Interviewer: A tyrosine on a target loop sits where both chains of this antibody Fv meet. The target is a CpXC domain-containing protein from Methanosarcina, possibly just one domain of it.

Target sequence: MNNTKSCEVRCTKCRNWFSSQLLQFEDEESFLHSIMYKNREPCPYCNAVVTYDKEIMRFVEKDGTGKVVKETRYLYDF

Starting antibody: VH: QVQLQESGPGLVKPSETLSLTCTVSGGSISNYYLSWIRQPPGKGLEWIGYIVPRVLTNYNPSLKSRVTISVDTAKNQFSLNLNSVTAADTAVYYCARESPNVKPRRGEPELENVWGQGTPVTVSS VL: DIVMTQSPLSLPVTPGEPASMSCRSSQSLLNSLGYSLLDWYLQKPGQSPQLLIYLNSFRYSGVSDRFSGSGSGTNFTLKISRVEAEDVGVYYCMQSYSPPETFGPGTKVDIK

In silico complex, binder last:
């Protein structure tokens, strides 16, 4: 029924996307207009500690089956 | 208002363990960097480490072998244990609760950076 | 460890005048997004440190627009456009680019 919104990080070791336990945003516009830098989290799949800036993050909406129906990636401010 | 208060003994004998607790009121400890910082008398600031509850810990390598930072979610507290202290560990100890590294969108709530008032600890025989 | 240095270590000021102080890092603090991960803190007498500037140039909530940060990479400046008596204290720069986070030795600002 309701899509879920999540800010995700791309693990630099195993390349899986994982939902951040540290950084979440209410909507796409908050994600796009915020600057995120040098946060650290362990990847839940491979346990590598990922240090991340906005470049390896995404904001996603997923449907009830967990499929990504909308994805927003980092872009430089134009 | 979020407030942080350090507590613990002000005097610790050499070779013993320094134990401090930071009590957080008016806000959560989840999804924050919960840090300990110290300041030796008449000197500058030294970062000890932080914990993000259930996510990770990160310690200053110069102290890593002696330091543990932990949380008590039920009491809304986080703690510092520093083992095998010497006179060099005499300092004012601060706790801090810091938002993740983010510059928020204009018009949205500002990031948080709140420190306790500090608690002096002397290591002496 | 990234070494942070500050100059001058002592800065006598006169209320109403501008003041400026420098911070240098032993390596670049510039991230892939083009921001320098350099913060400024003020520790007023008898108080804990308080955040003034983050990402080199953004003022923290409630900080007067008399304060500004500038510079890039390894060389940073904090300016006070008009010094007030409440600005007395020790100003620390801090880098969060690479663990461990490290502070400069501080610039002590006092009224002449």
């Amino acid at each position: 029924m309701n899509n879920t919104k999540s800010c995700e990080v791309r693990c630099t070791k195993c390349r899986n996307w994982f939902s951040s336990q540290l950084l979440q945003f209410e909507d796409e516009e908050s994600f796009l207009h915020s600057i995120m830098y040098k946060n650290r989290e362990p990847c839940p799949y491979c346990n590598a500690v990922v240090t991340y800036d906005k470049e390896i993050m995404r904001f996603v909406e997923k449907d009830g089956t967990g499929k990504v129906v909308k994805e927003t990636r980092y872009l430089y401010d134009f | 208002q979020v407030q942080l208060q350090e507590s613990g003994p002000g005097l610790v004998k050499p070779s013993e363990t320094l134990s401090l607790t930071c009590t957080v009121s008016g806000g959560s400890i989840s999804n924050y960097y919960l840090s300990w910082i110290r300041q030796p008398p008449g000197k500058g600031l030294e970062w000890i480490g932080y914990i993000v509850p259930r996510v990770l810990t990160n310690y200053n390598p110069s102290l890593k072998s002696r330091v543990t930072i932990s949380v008590d979610t039920a009491k809304n507290q986080f703690s510092l244990n520093l083992n095998s202290v010497t006179a060099a560990d005499t300092a004012v100890y601060y706790c801090a609760r810091e938002s993740p590294n983010v510059k928020p969108r204009r018009g949205e709530p500002e990031l948080e950076n709140v420190w306790g008032q500090g608690t002096p600890v002397t290591v002496s025989s | 460890d990234i070494v942070m240095t500050q100059s001058p270590l002592s800065l006598p000021v006169t209320p109403g005048e501008p003041a400026s102080m420098s911070c240098r890092s032993s390596q670049s603090l510039l991230n892939s997004l083009g921001y320098s991960l350099l913060d400024w803190y003020l520790q007023k007498p008898g108080q804990s440190p308080q955040l003034l500037i983050y990402l080199n140039s953004f003022r923290y909530s409630g900080v007067s627009d008399r304060f500004s940060g500038s510079g890039s990479g390894t060389n940073f400046t904090l300016k006070i456009s008009r010094v007030e008596a409440e600005d007395v204290g020790v100003y620390y720069c801090m880098q969060s680019y690479s663990p461990p986070e490290t502070f400069g030795p501080g610039t002590k600002v006092d009224i002449k």

What surrounds that tyrosine?

Designer: Numbering sequentially along each chain, it is target Tyr37, and it touches heavy-chain Asn101 and light-chain Leu37 and Leu55. All the structures and binding effects I describe are computed predictions, not laboratory measurements. Each trial is compared with the parent sequence, the best design so far.

Interviewer: With heavy-chain Y50M/R54L/P104A and light-chain L33V, does the antibody become less sticky?

Designer: Yes, it is predicted to be far less sticky. Light-chain Leu33 lies against target Asp53, Lys54, Glu55 and Tyr74, while the shorter valine keeps only Lys54 and Tyr74. The antibody also shifts, and heavy-chain Pro100 leaves target Leu22 and Leu23. No single mutation can be blamed.

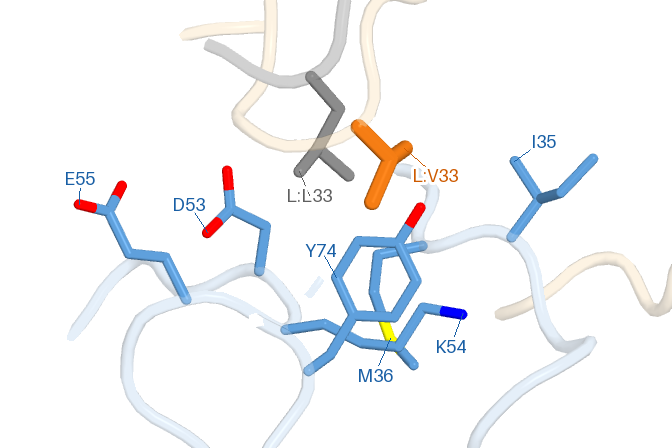
Light-chain L33V near target Lys54 and Tyr74, with the old side chain gray, the new one orange and target residues blue. Dashes in these pictures mark polar contacts in a single prediction; the text counts only contacts that most of the models share.

Interviewer: What does light-chain S32T/L33V do to affinity?

Designer: It lowers predicted affinity sharply. Threonine preserves serine's hydrogen bonds to target Asp53 and Glu55, but valine reaches only target Tyr74, suggesting that shortening the leucine is the costlier change.

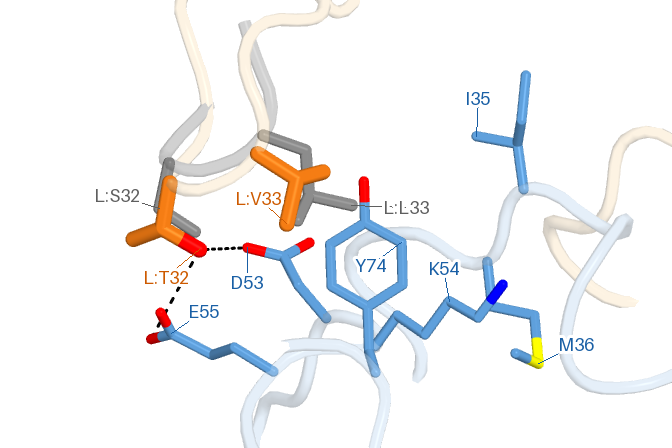
Light-chain S32T/L33V near target Asp53, Glu55 and Tyr74.

Interviewer: Would heavy-chain V55I/N101T/P104Y make binding worse or better?

Designer: Worse, in the model. Heavy-chain Asn101 hydrogen-bonds along target Tyr37, Lys38 and Asn39, whereas threonine rests against target Leu23 and Met36. The antibody moves, and heavy-chain Lys103 loses its backbone pairing with target Ile35.

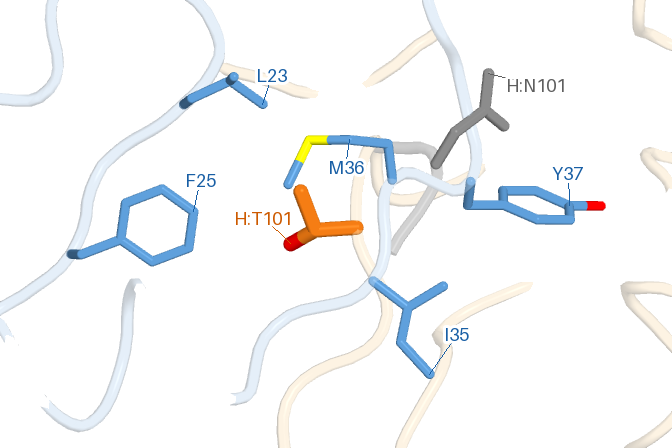
Heavy-chain N101T near target Leu23 and Met36, with the old antibody laid onto the new pose.

Interviewer: Does heavy-chain Y33F/N101D with light-chain L37P disrupt association?

Designer: Yes, predicted association is severely disrupted. The model cannot place the antibody reliably, so contacts offer no explanation. Chemically, phenylalanine lacks the hydroxyl of heavy-chain Tyr33, a hydrogen-bond partner of target Asn39, and proline may distort the light-chain loop.

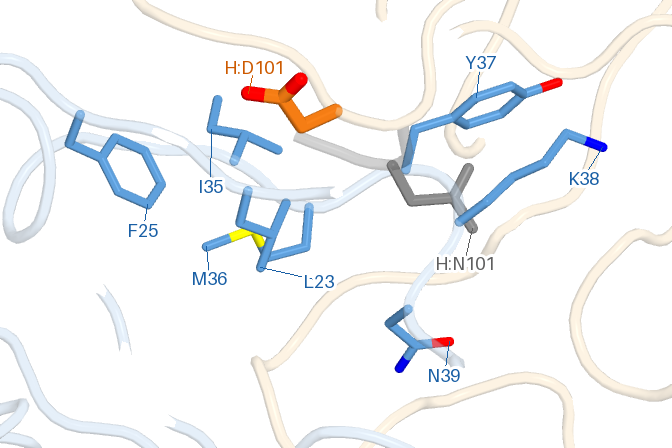
Heavy-chain N101D with target Tyr37, Lys38 and Asn39.

Interviewer: Is the heavy-chain K103A/R105K variant less sticky?

Designer: Yes, less sticky by prediction. Alanine keeps the backbone hydrogen bond to target Ile35 but loses the packing there. The new lysine pairs with the backbone of target His33, giving up arginine's contacts with target Glu29 and Ser34.

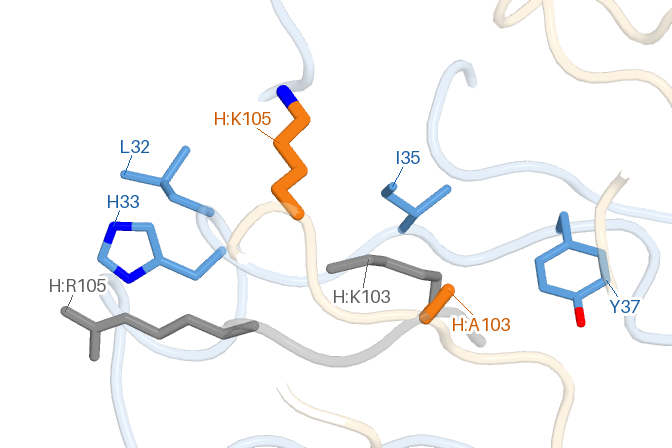
Heavy-chain K103A/R105K near target His33 and Ile35, with the old antibody laid onto the new pose.

Interviewer: How does affinity respond to heavy-chain L56P with light-chain L33M/L55F?

Designer: Computed affinity falls steeply. The original leucines touch target Arg40, the patch around Lys54, and Tyr37, respectively. The variant has no trustworthy placement, so I cannot say which replacement matters.

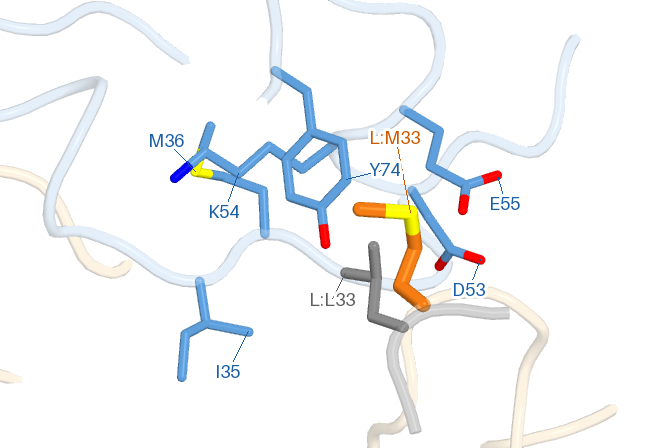
Light-chain L33M near target Lys54 and Tyr74, with the variant laid onto the earlier pose.

Interviewer: Hypothetically, would heavy-chain N31R/V55I bind worse or better?

Designer: Better, the model predicts, and this becomes the parent sequence. Arginine settles against target Leu22, which asparagine only grazes. Isoleucine keeps target Gln21 and trades Glu41 for Leu22. Covering that hydrophobic leucine plausibly helps, though neither mutation is tested alone.

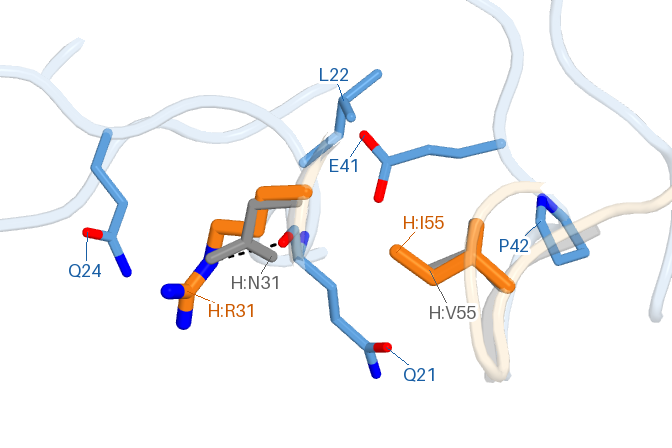
Heavy-chain N31R/V55I near target Gln21 and Leu22.

Interviewer: Is association disrupted by heavy-chain N101V with light-chain L33V/Y97F?

Designer: Yes, greatly, in the prediction. Heavy-chain Val101 exchanges asparagine's hydrogen bonds for nonpolar contact with target Leu23, Ile35 and Met36. Light-chain Val33 loses target Lys54, and light-chain Phe97 loses tyrosine's packing against target Lys38. L33V again accompanies a large drop, but never in isolation.

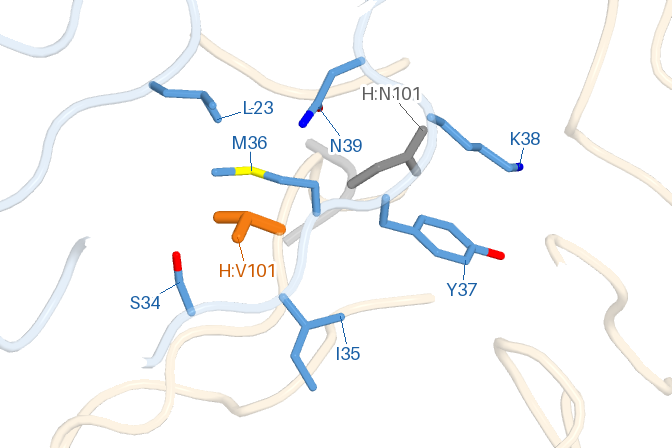
Heavy-chain N101V near target Leu23, Ile35 and Met36.

Interviewer: Does heavy-chain R31N/E108K with light-chain L33E reduce stickiness?

Designer: Yes, modelled stickiness drops a long way. Light-chain Glu33 gains a salt bridge to target Lys54. However, reverting heavy-chain Arg31 gives up packing against target Leu22, and heavy-chain Lys108 loses glutamate's hydrogen bond to target Ser30. Those losses may outweigh the bridge.

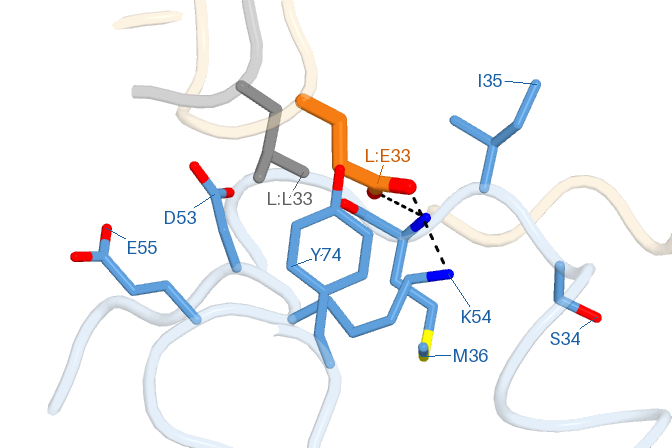
Light-chain L33E near target Met36 and Lys54.

Interviewer: What happens to affinity with light-chain L37F/L55F?

Designer: Predicted affinity is much lower. Both rings touch target Tyr37, as the leucines do, but hydrogen bonds disappear between heavy-chain Asn101 and target Lys38, and between heavy-chain Glu108 and target Ser30. The extra bulk may disturb the neighboring heavy-chain loop.

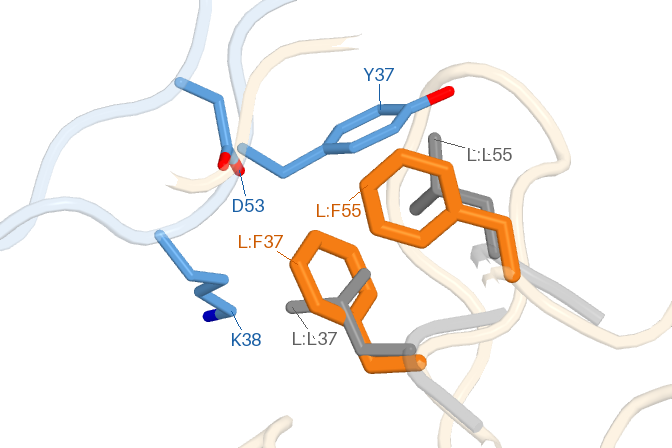
Light-chain L37F/L55F near target Tyr37 and Lys38.

Interviewer: Would heavy-chain E98R with light-chain L33E/P99L make a worse binder or a better one?

Designer: A better one by prediction, so all these mutations join the parent sequence. Light-chain Glu33 keeps target Lys54 and Tyr74, light-chain Leu99 touches target Arg40 as proline does, and heavy-chain Arg98 has no stable target contact. Light-chain Ser32 adds a backbone hydrogen bond to target Asp53, but the contacts do not clearly explain the gain.

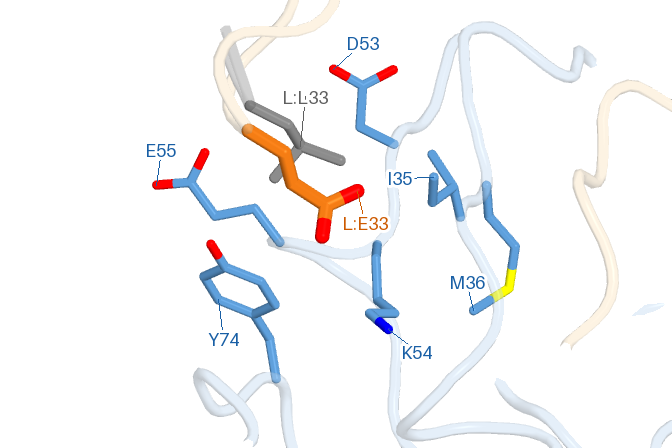
Light-chain L33E near target Lys54 and Tyr74.

Interviewer: Does heavy-chain N113H with light-chain L30Q disrupt association?

Designer: No, predicted association is about the same, and the parent sequence stays. Neither position steadily touches the target, before or after.

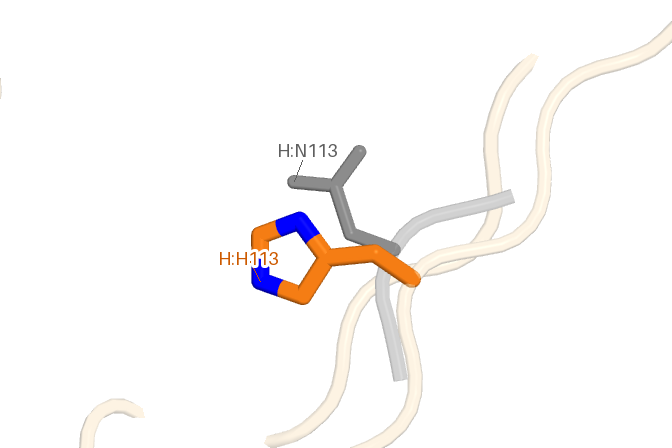
Heavy-chain N113H, with no target residue close enough to draw.

Interviewer: With heavy-chain L111V and light-chain N31L, is the antibody less sticky?

Designer: No, about equally sticky in the model, so neither is kept. Light-chain position 31 moves from target Asp53 to Tyr37 and Lys38. Light-chain Glu33 gains a salt bridge to target Lys54, while light-chain Ser32 loses its bonds to target Asp53. These changes may cancel.

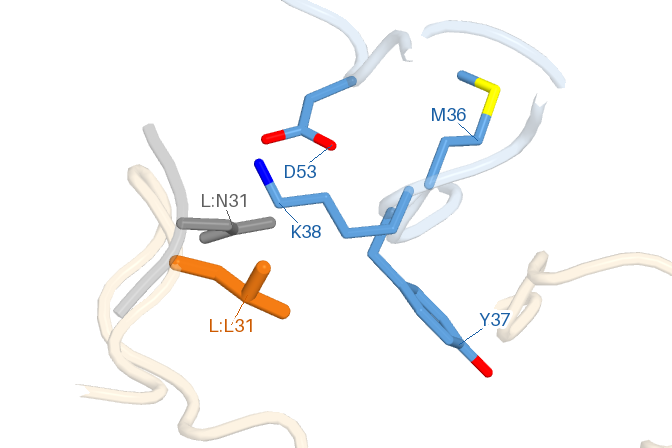
Light-chain N31L near target Tyr37, Lys38 and Asp53.

Interviewer: What does heavy-chain L56K with light-chain E33R/L55M/Y97S do to affinity?

Designer: It greatly lowers expected affinity. No dependable arrangement emerges, so I can only suspect repulsion: the new positive charges replace residues that sit beside target Arg40 and Lys54.

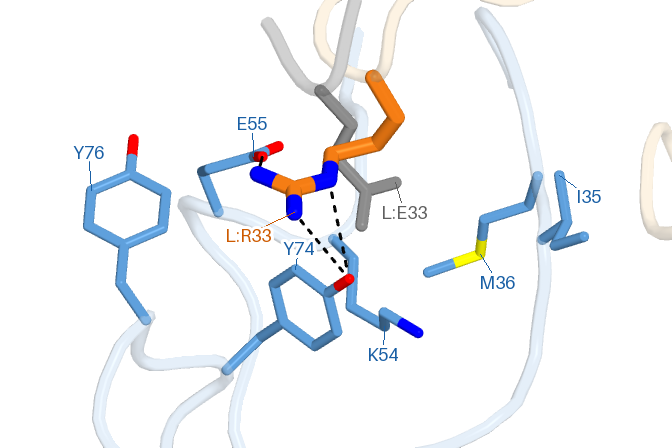
Light-chain E33R with target Lys54 and Tyr74.

Interviewer: Would binding be worse or better with heavy-chain R31V/P100Y and light-chain E33D?

Designer: Far worse, as modelled. Valine loses arginine's hydrogen bonds to target Gln21 and Gln24, and aspartate only brushes target Lys54 and Tyr74. Both may be too short. Tyrosine retains proline's contacts with target Leu22 and Leu23, although neighboring heavy-chain residues lose theirs.

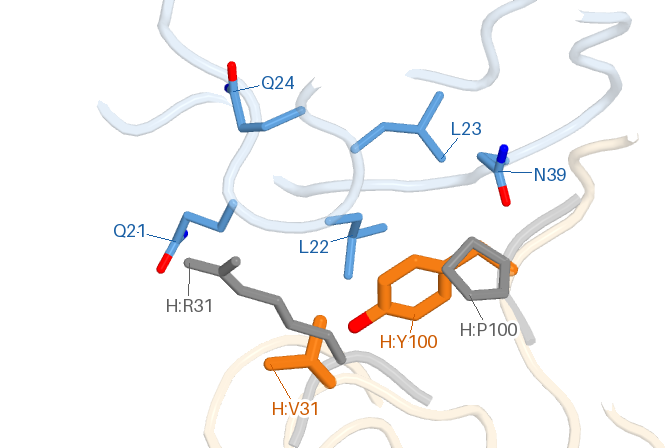
Heavy-chain R31V/P100Y near target Leu22, Leu23 and Gln24.

Interviewer: Does heavy-chain L56I/N58D/N101V/P104M disrupt association?

Designer: No, predicted association is promoted, and this becomes the parent sequence. Isoleucine preserves leucine's contacts, aspartate forms a salt bridge with target Arg40, and methionine reaches target His33. Valine trades asparagine's hydrogen bonds for target Leu23, Phe25 and Met36, while the backbones of heavy-chain Pro100 and Val102 gain bonds to target Asn39 and Ile35. N101V also appears in an earlier, much poorer variant, so its companions evidently matter.

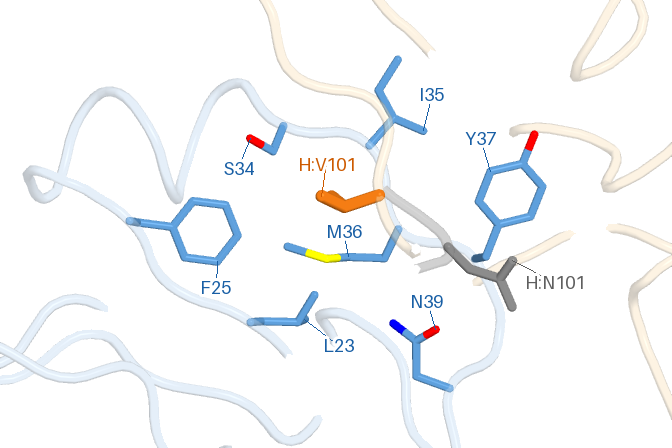
Heavy-chain N101V near target Leu23, Phe25 and Met36.

Interviewer: Which design is best overall?

Designer: That one, with a confidently modelled interface and far better predicted binding than the start. It carries heavy-chain N31R/V55I/L56I/N58D/E98R/N101V/P104M and light-chain L33E/P99L.

Final sequence: VH: QVQLQESGPGLVKPSETLSLTCTVSGGSISRYYLSWIRQPPGKGLEWIGYIVPRIITDYNPSLKSRVTISVDTAKNQFSLNLNSVTAADTAVYYCARRSPVVKMRRGEPELENVWGQGTPVTVSS VL: DIVMTQSPLSLPVTPGEPASMSCRSSQSLLNSEGYSLLDWYLQKPGQSPQLLIYLNSFRYSGVSDRFSGSGSGTNFTLKISRVEAEDVGVYYCMQSYSLPETFGPGTKVDIK

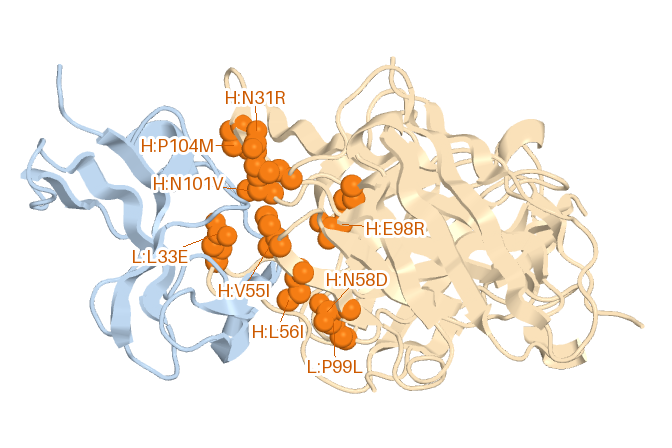
The final complex, with the target pale blue, the antibody pale orange and side chains that differ from the start as orange spheres.

Interviewer: What does this target want from a binder?

Designer: The mutations come in groups, so individual preferences are inferences. The predictions favor covering target Leu22 with heavy-chain Arg31, Tyr33, Ile55 and Pro100, and flanking target Tyr37 with leucines at light-chain 37 and 55. They favor acids facing target Arg40 and Lys54, supplied by heavy-chain Asp58 and light-chain Glu33, and a small hydrogen-bonding residue at light-chain 32 for target Asp53. Heavy-chain 101 can hydrogen-bond as asparagine or, with suitable neighbors, meet the target's hydrophobic patch around Met36 as valine.

They disfavor combinations with short valine or aspartate at light-chain 33, positive charges facing target Arg40 and Lys54, phenylalanines beside target Tyr37, or prolines replacing interface leucines.